# Designing a minibinder for a Pacearchaeota ATP-cone protein

Target, an ATP-cone domain-containing protein from Candidatus Pacearchaeota: MGSVVKRDGKKQVFMPGKIRKAIEMAAKDIGMPIAKRKELIREVAEPVIKHYKNKRTRASALRKAVLGRIDRRAKAVSVAWRRHDRKKHKK

Starting binder: DFPFTLEEILEDFRDQSRDIFDFFRDYVRYVLRVARRDPEVSDRETREELRQVYEEFLEALVQLVEIYREDLRELREALRRRRRRRRR

All structures and binding effects described here are computed, and none has been measured.

## Around target K11, V13 and K18

Round 1. What do the binder changes F23D+Y27D+I67T do to the starting design?

Prediction: Computed binding goes down sharply. Beforehand, binder F23 rests against target M15, G17, K18 and K21, Y27 grazes target G17 and R20, and I67 covers target K11, Q12 and V13. The variant has no reliable docked structure, so the loss of hydrophobic surface is only a plausible cause.

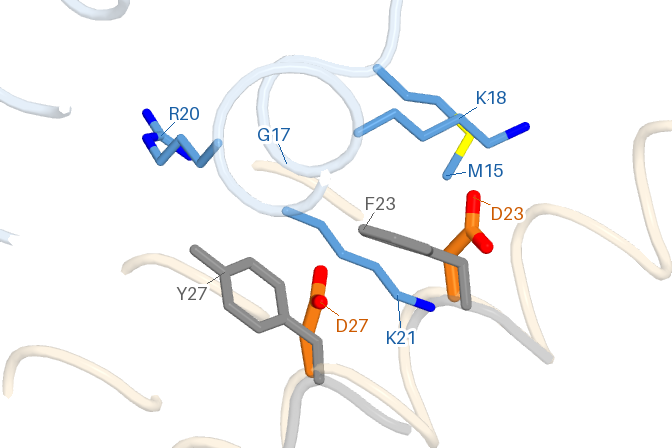
F23D+Y27D laid onto the earlier pose near target M15, G17, K18, R20 and K21, with old side chains gray, new ones orange and target residues blue. In every panel, a dashed line is a polar contact in that particular model; the text follows the consensus of the predictions, so the two can differ.

Round 2. How does D19N+I67Q+D71Y compare with the current lead, still the starting design?

Prediction: It ranks worse. Neutral N19 cannot keep the salt bridge to target K18, and Q67 retains target K11 but leaves Q12 and V13. Y71 trades a salt bridge with target K11 for a hydrogen bond to its backbone, while binder E70 loses its bridge to target R56. Weaker charge pairing probably contributes.

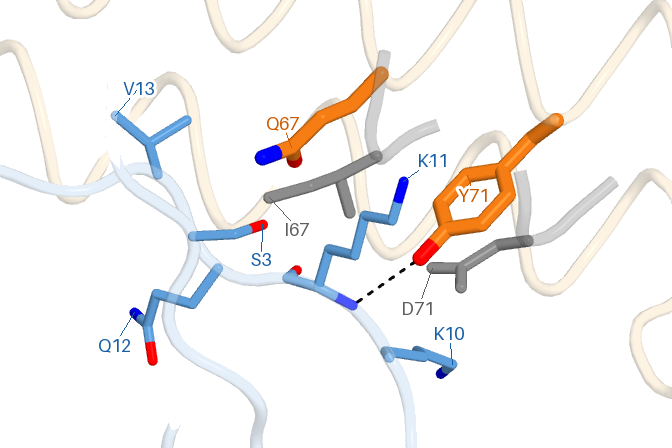
I67Q+D71Y beside target K11, Q12 and V13.

Round 3. What happens with I67L+E70D+D71E?

Prediction: These changes are expected to hurt. L67 reaches only target K11, the shorter D70 loses the salt bridge to target R56, and the longer E71 merely brushes target K11. Each keeps its chemical class, which suggests that shape and reach matter here too.

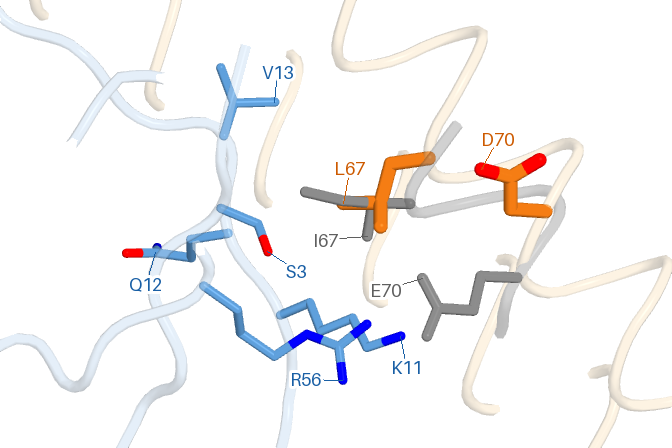
I67L+E70D with target K11, Q12, V13 and R56.

Round 4. How does the complex respond to D19E+I20Y+I67T?

Prediction: The set is predicted to destabilize it severely, leaving no dependable binding arrangement. In the current lead, D19 pairs with target K18, and I20 nestles against target V13 and M15. Tyrosine may be too bulky there, while threonine offers less nonpolar surface than I67.

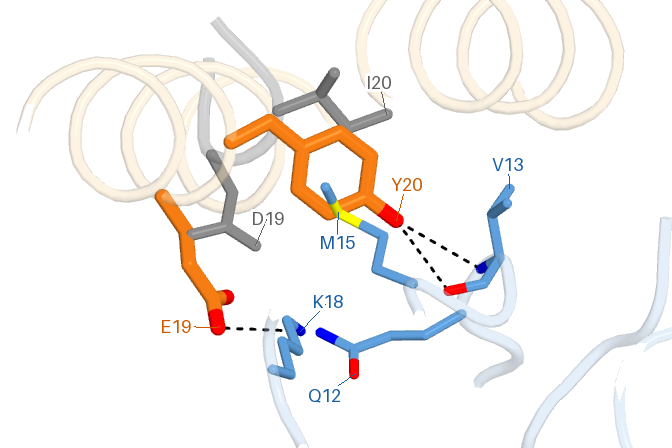
D19E+I20Y near target V13, M15 and K18.

Round 5. Where does Y27E+A60F+I67W rank?

Prediction: Far worse than the current lead. Binder Y27 originally skims the target, A60 lies just within reach of target V13, and I67 sits against that same valine. Two larger aromatic side chains could crowd this spot, but the variant's placement is too uncertain to tell.

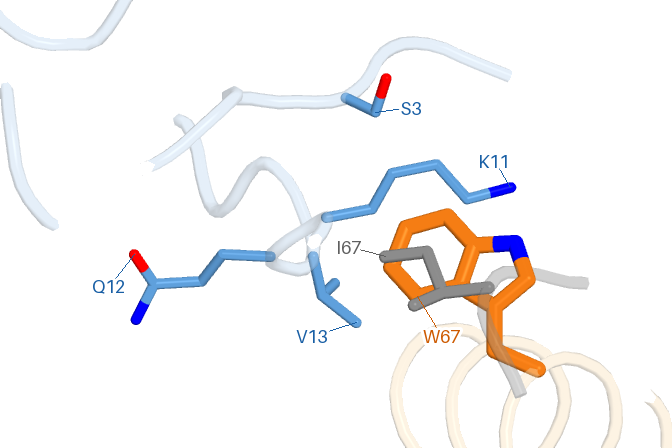
I67W next to target K11, Q12 and V13.

## Target M1 and the P16 to R20 stretch

Round 6. What is the effect of F4E+E56Q+Q63D?

Prediction: Computed binding goes down. Binder F4 lies against target G9 and K10, whereas E4 hardly reaches K10. Q56 gives up the packing against target P16 and the salt bridge to R20. The short D63 keeps target V13 but loses M1 and F14, including a backbone hydrogen bond. Any of these losses could matter.

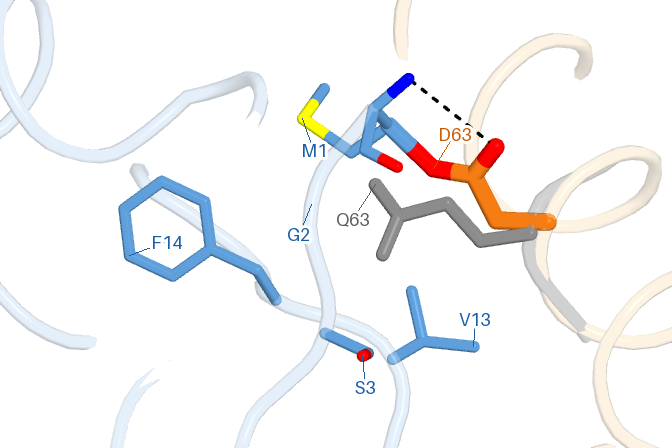
Q63D among target M1, V13 and F14.

Round 7. Does E56R+A60F+E74Q help or hurt?

Prediction: It is expected to hurt badly, and no credible complex emerges. Binder E56 and E74 normally form salt bridges with target R20 and K11. Arginine would bring a repelling charge to the former pair and glutamine would leave the latter without its acid, while F60 again adds bulk near target V13.

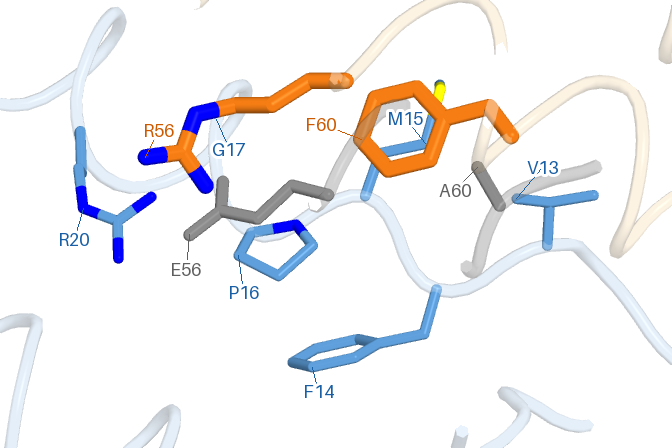
E56R+A60F near target V13, P16 and R20.

Round 8. How does Y27F+E56D+A60G fare?

Prediction: The variant ranks worse, although F27 gains packing against target K21. D56 preserves the salt bridge to target R20 but leaves P16, and G60, like alanine, only skirts target V13. Losing the proline contact may count, as may glycine's tendency to loosen a helix.

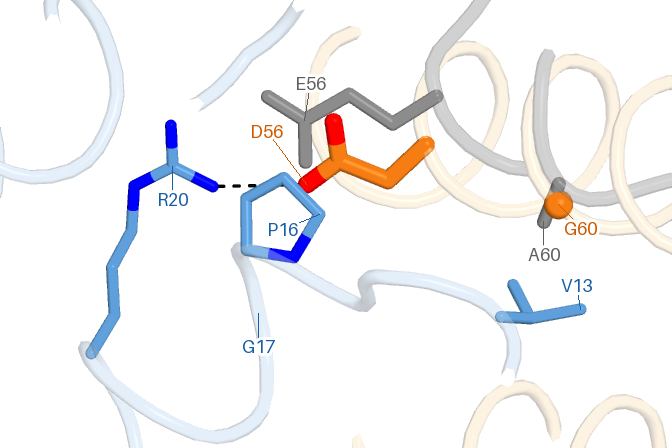
E56D+A60G with target V13, P16 and R20.

Round 9. What is the effect of S42T+Q63M+E66I?

Prediction: Computed binding goes up, and this variant becomes the current lead. M63 keeps target M1 and V13 and adds G2, despite giving up glutamine's hydrogen bond to the backbone of target F14. I66 now grazes target M1, while binder position 42 has no lasting target contact before or after. A flexible, nonpolar methionine plausibly suits target M1 and V13, but the three changes share the credit.

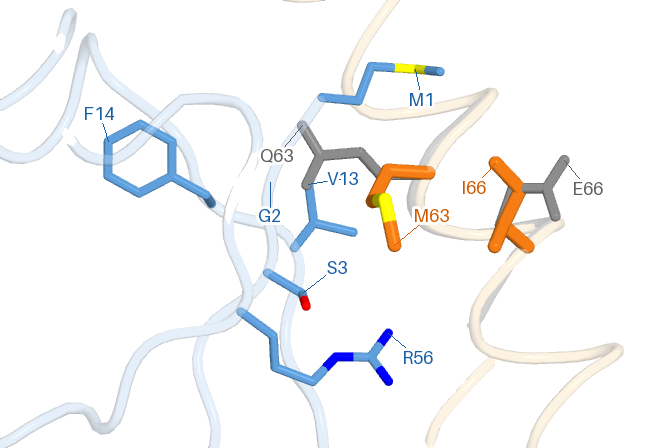
Q63M+E66I near target M1, G2, V13 and F14.

Round 10. What follows from adding Y27Q+Q52R+Y68F?

Prediction: The set is predicted to stabilize the complex and carries forward as the current lead. Where Q52 only brushes target R20, R52 lies against it and forms a salt bridge with target E46. That pairing may outweigh the repulsion between the arginines. Neither Q27 nor F68 holds a persistent target contact, though indirect effects remain possible.

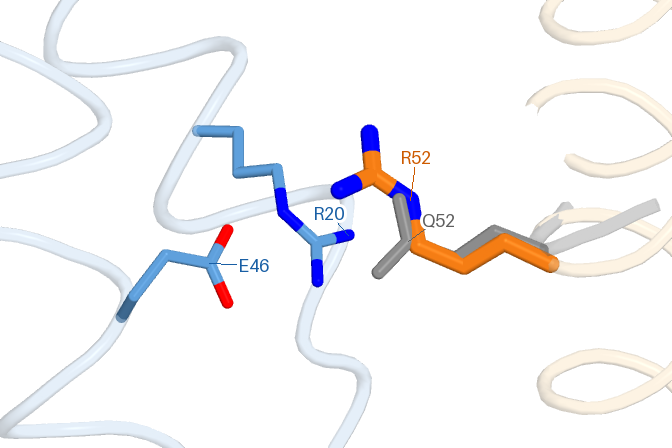
Q52R with target R20 and E46.

## The V13 patch and its polar surroundings

Round 11. How does Y30M+M63F+I67T compare with the current lead?

Prediction: It ranks much worse. M30 cannot make tyrosine's hydrogen bond to target E24, and F63 keeps target M1, S3 and V13 but drops G2. T67 disengages from the target, and binder E70 and D71 lose their salt bridges to target R56 and K11. I67 may help position those neighboring acids.

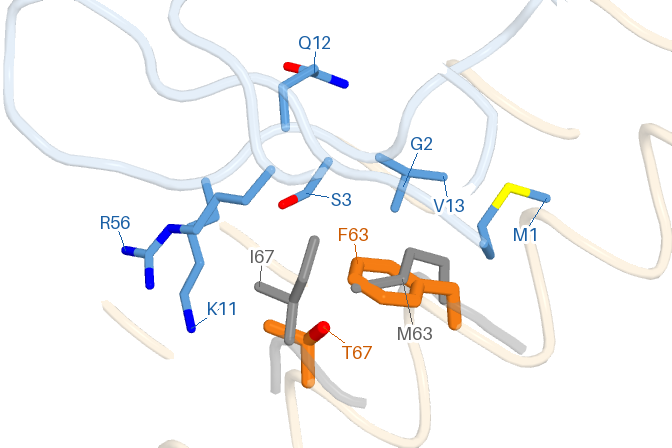
M63F+I67T near target M1, S3, K11, V13 and R56.

Round 12. What does D19V+E56V+E59L do?

Prediction: Computed binding goes down steeply, with no trustworthy fit to inspect. The valines remove the acidic partners of target K18 and R20, and leucine replaces binder E59, which rests on target M1. Nonpolar side chains seem a poor trade for acids on this positively charged face.

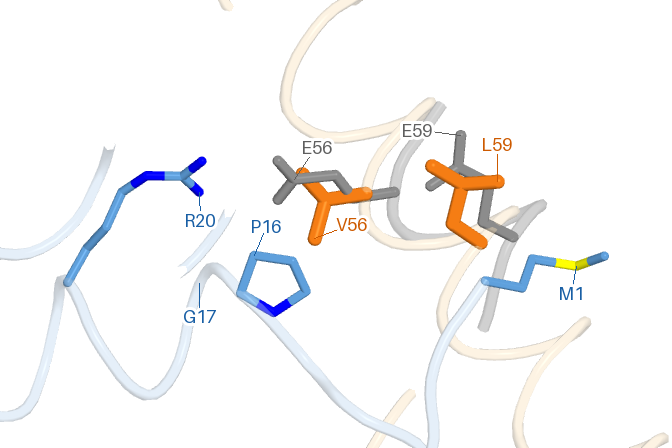
E56V+E59L laid onto the earlier pose near target M1, P16 and R20.

Round 13. Is D19E+I20L+E74K a gain or a loss?

Prediction: The combination is expected to hurt considerably. E19 maintains the salt bridge to target K18, but L20 keeps only target M15 and lets go of V13. K74 puts a positive charge beside target K11 in place of a salt bridge, and binder E70 and D71 lose their bridges as well. Repulsion may unsettle the whole acidic cluster.

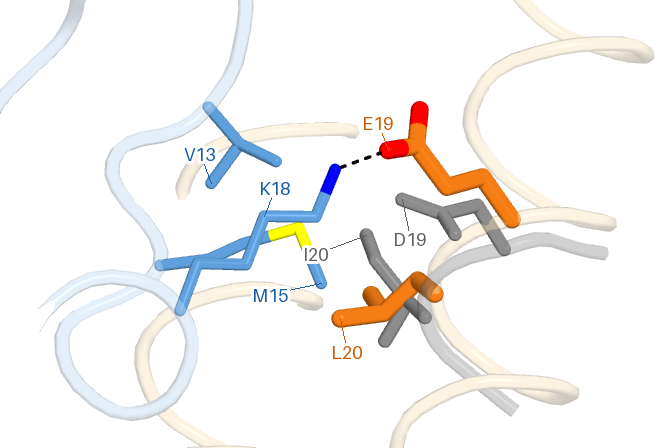
D19E+I20L beside target V13, M15 and K18.

Round 14. How does the interface take I20V+L64D+E70R?

Prediction: These changes are predicted to destabilize the complex. V20 holds target M15 but loses V13, and D64 largely withdraws from that valine, an unsuitable partner for a charge. R70 replaces the salt bridge to target R56 with like charge near both R56 and K11. Binder D12 gains a bridge to target K10, apparently too little to compensate.

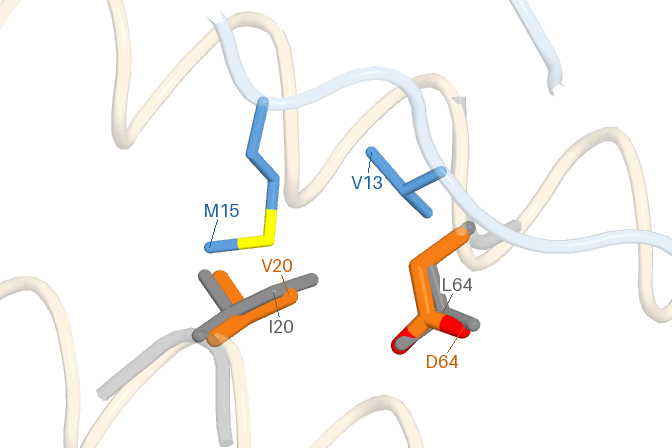
I20V+L64D with target V13 and M15.

Round 15. Where does F23L+Y30H+E59Y stand?

Prediction: It ranks worse than the current lead. L23 keeps target M15 and G17 but loses K18, and the shorter H30 no longer hydrogen-bonds to target E24. Y59 swaps packing on target M1 for hydrogen bonds to the backbone of target G2 and K53, and binder V62 also leaves M1. The new bonds, even with a salt bridge from binder D26 to target K21, seem not to offset these losses.

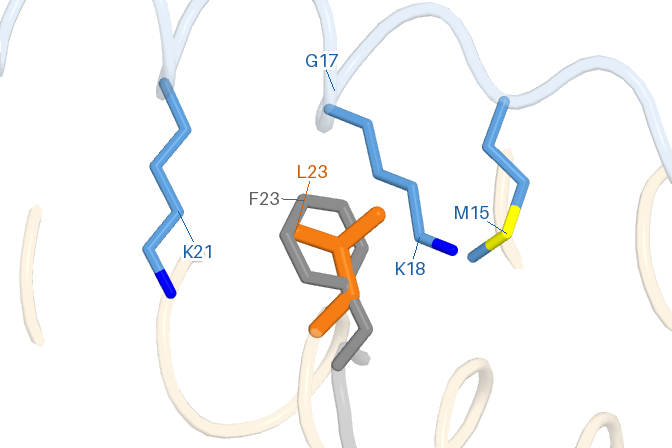
F23L against target M15, G17 and K18.

Round 16. What comes of R52G+A60F+V62E?

Prediction: Computed binding goes down a long way. G52 loses target R20 and E46, while E62 still touches target M1. F60 gains packing against target V13, M15 and P16, yet binder F23, Y30 and E56 lose contact with target K18, E24 and P16, respectively, in Y30's case a hydrogen bond. The ring may wedge the surfaces apart, though losing R52 could matter as much.

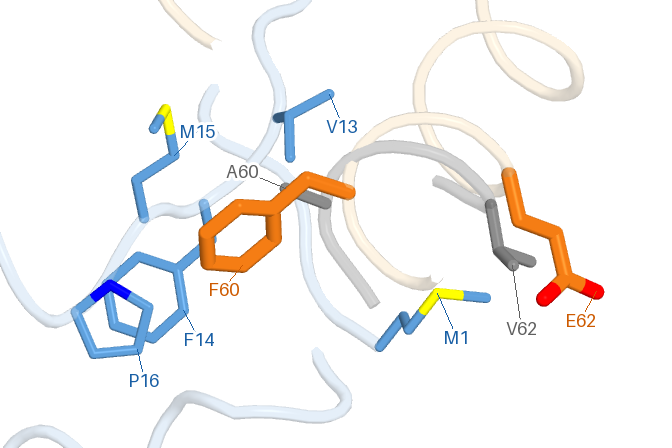
A60F+V62E near target M1, V13, M15 and P16.

Round 17. How does E59F+I67V+D71P affect the complex?

Prediction: It is predicted to destabilize it greatly. F59 stays on target M1, but the smaller V67 retains only target K11, and P71 loses the salt bridge to that lysine. Binder E70 and E74 shed their bridges too, possibly because proline distorts their helix.

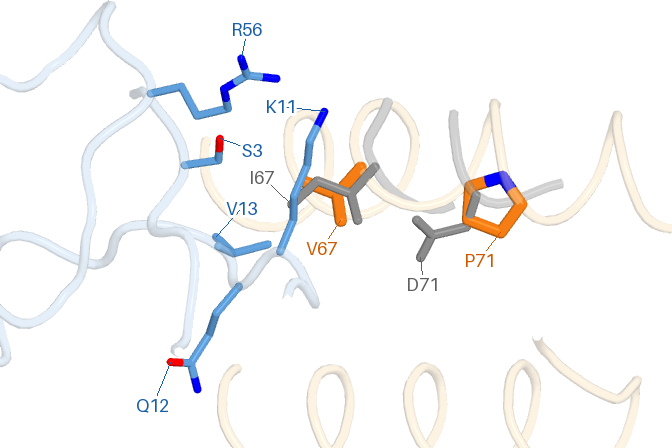
I67V+D71P with target K11, Q12, V13 and R56.

Round 18. What is the result of E56Q+L64E+I67V?

Prediction: The variant ranks far worse, and its position on the target is unresolved. Q56 removes the charge that pairs with target R20, while E64 and V67 replace side chains that cover target V13. An acid beside that nonpolar patch is a likely liability.

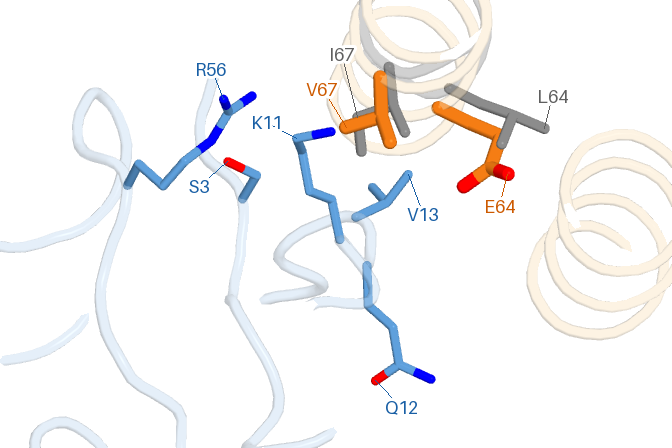
L64E+I67V laid onto the earlier pose near target K11, Q12 and V13.

## The whole interface

The best design comes from round 10 and carries Y27Q+S42T+Q52R+Q63M+E66I+Y68F. It ranks far better than the start in predicted binding, and its interface is modelled with confidence.

Final binder: DFPFTLEEILEDFRDQSRDIFDFFRDQVRYVLRVARRDPEVTDRETREELRRVYEEFLEALVMLVIIFREDLRELREALRRRRRRRRR

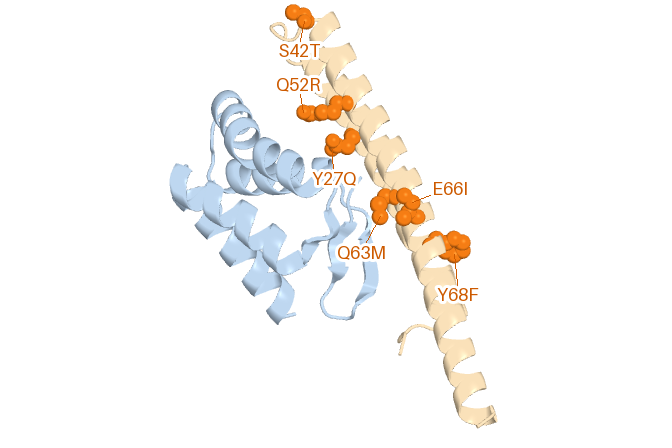
The final complex, with the target pale blue, the binder pale orange and side chains that differ from the start as orange spheres.

Because changes come in groups, the preferences at single positions are inferences. The predictions favor a closely fitting nonpolar center: binder I20, M63, L64 and I67 around target V13, with I20 and F23 on target M15, and V62 and M63 on target M1. Every variant that replaces I20 or I67 ranks worse, even with leucine or valine. Binder Q16, never changed, hydrogen-bonds to the backbone of target K11 and V13, and F4 covers target G9 and K10.

Around that center, the predictions favor acids facing the target's positive charges: binder D19 for target K18, E56 for R20, E70 for R56, and D71 and E74 for K11. Target E24 suits a long hydrogen-bond donor such as binder Y30, and target E46 suits a long basic side chain such as binder R52.

They argue against positive charges at binder positions 56, 70 and 74, acids at 23 or 64, phenylalanine at 60, and glycine or proline within the second helix.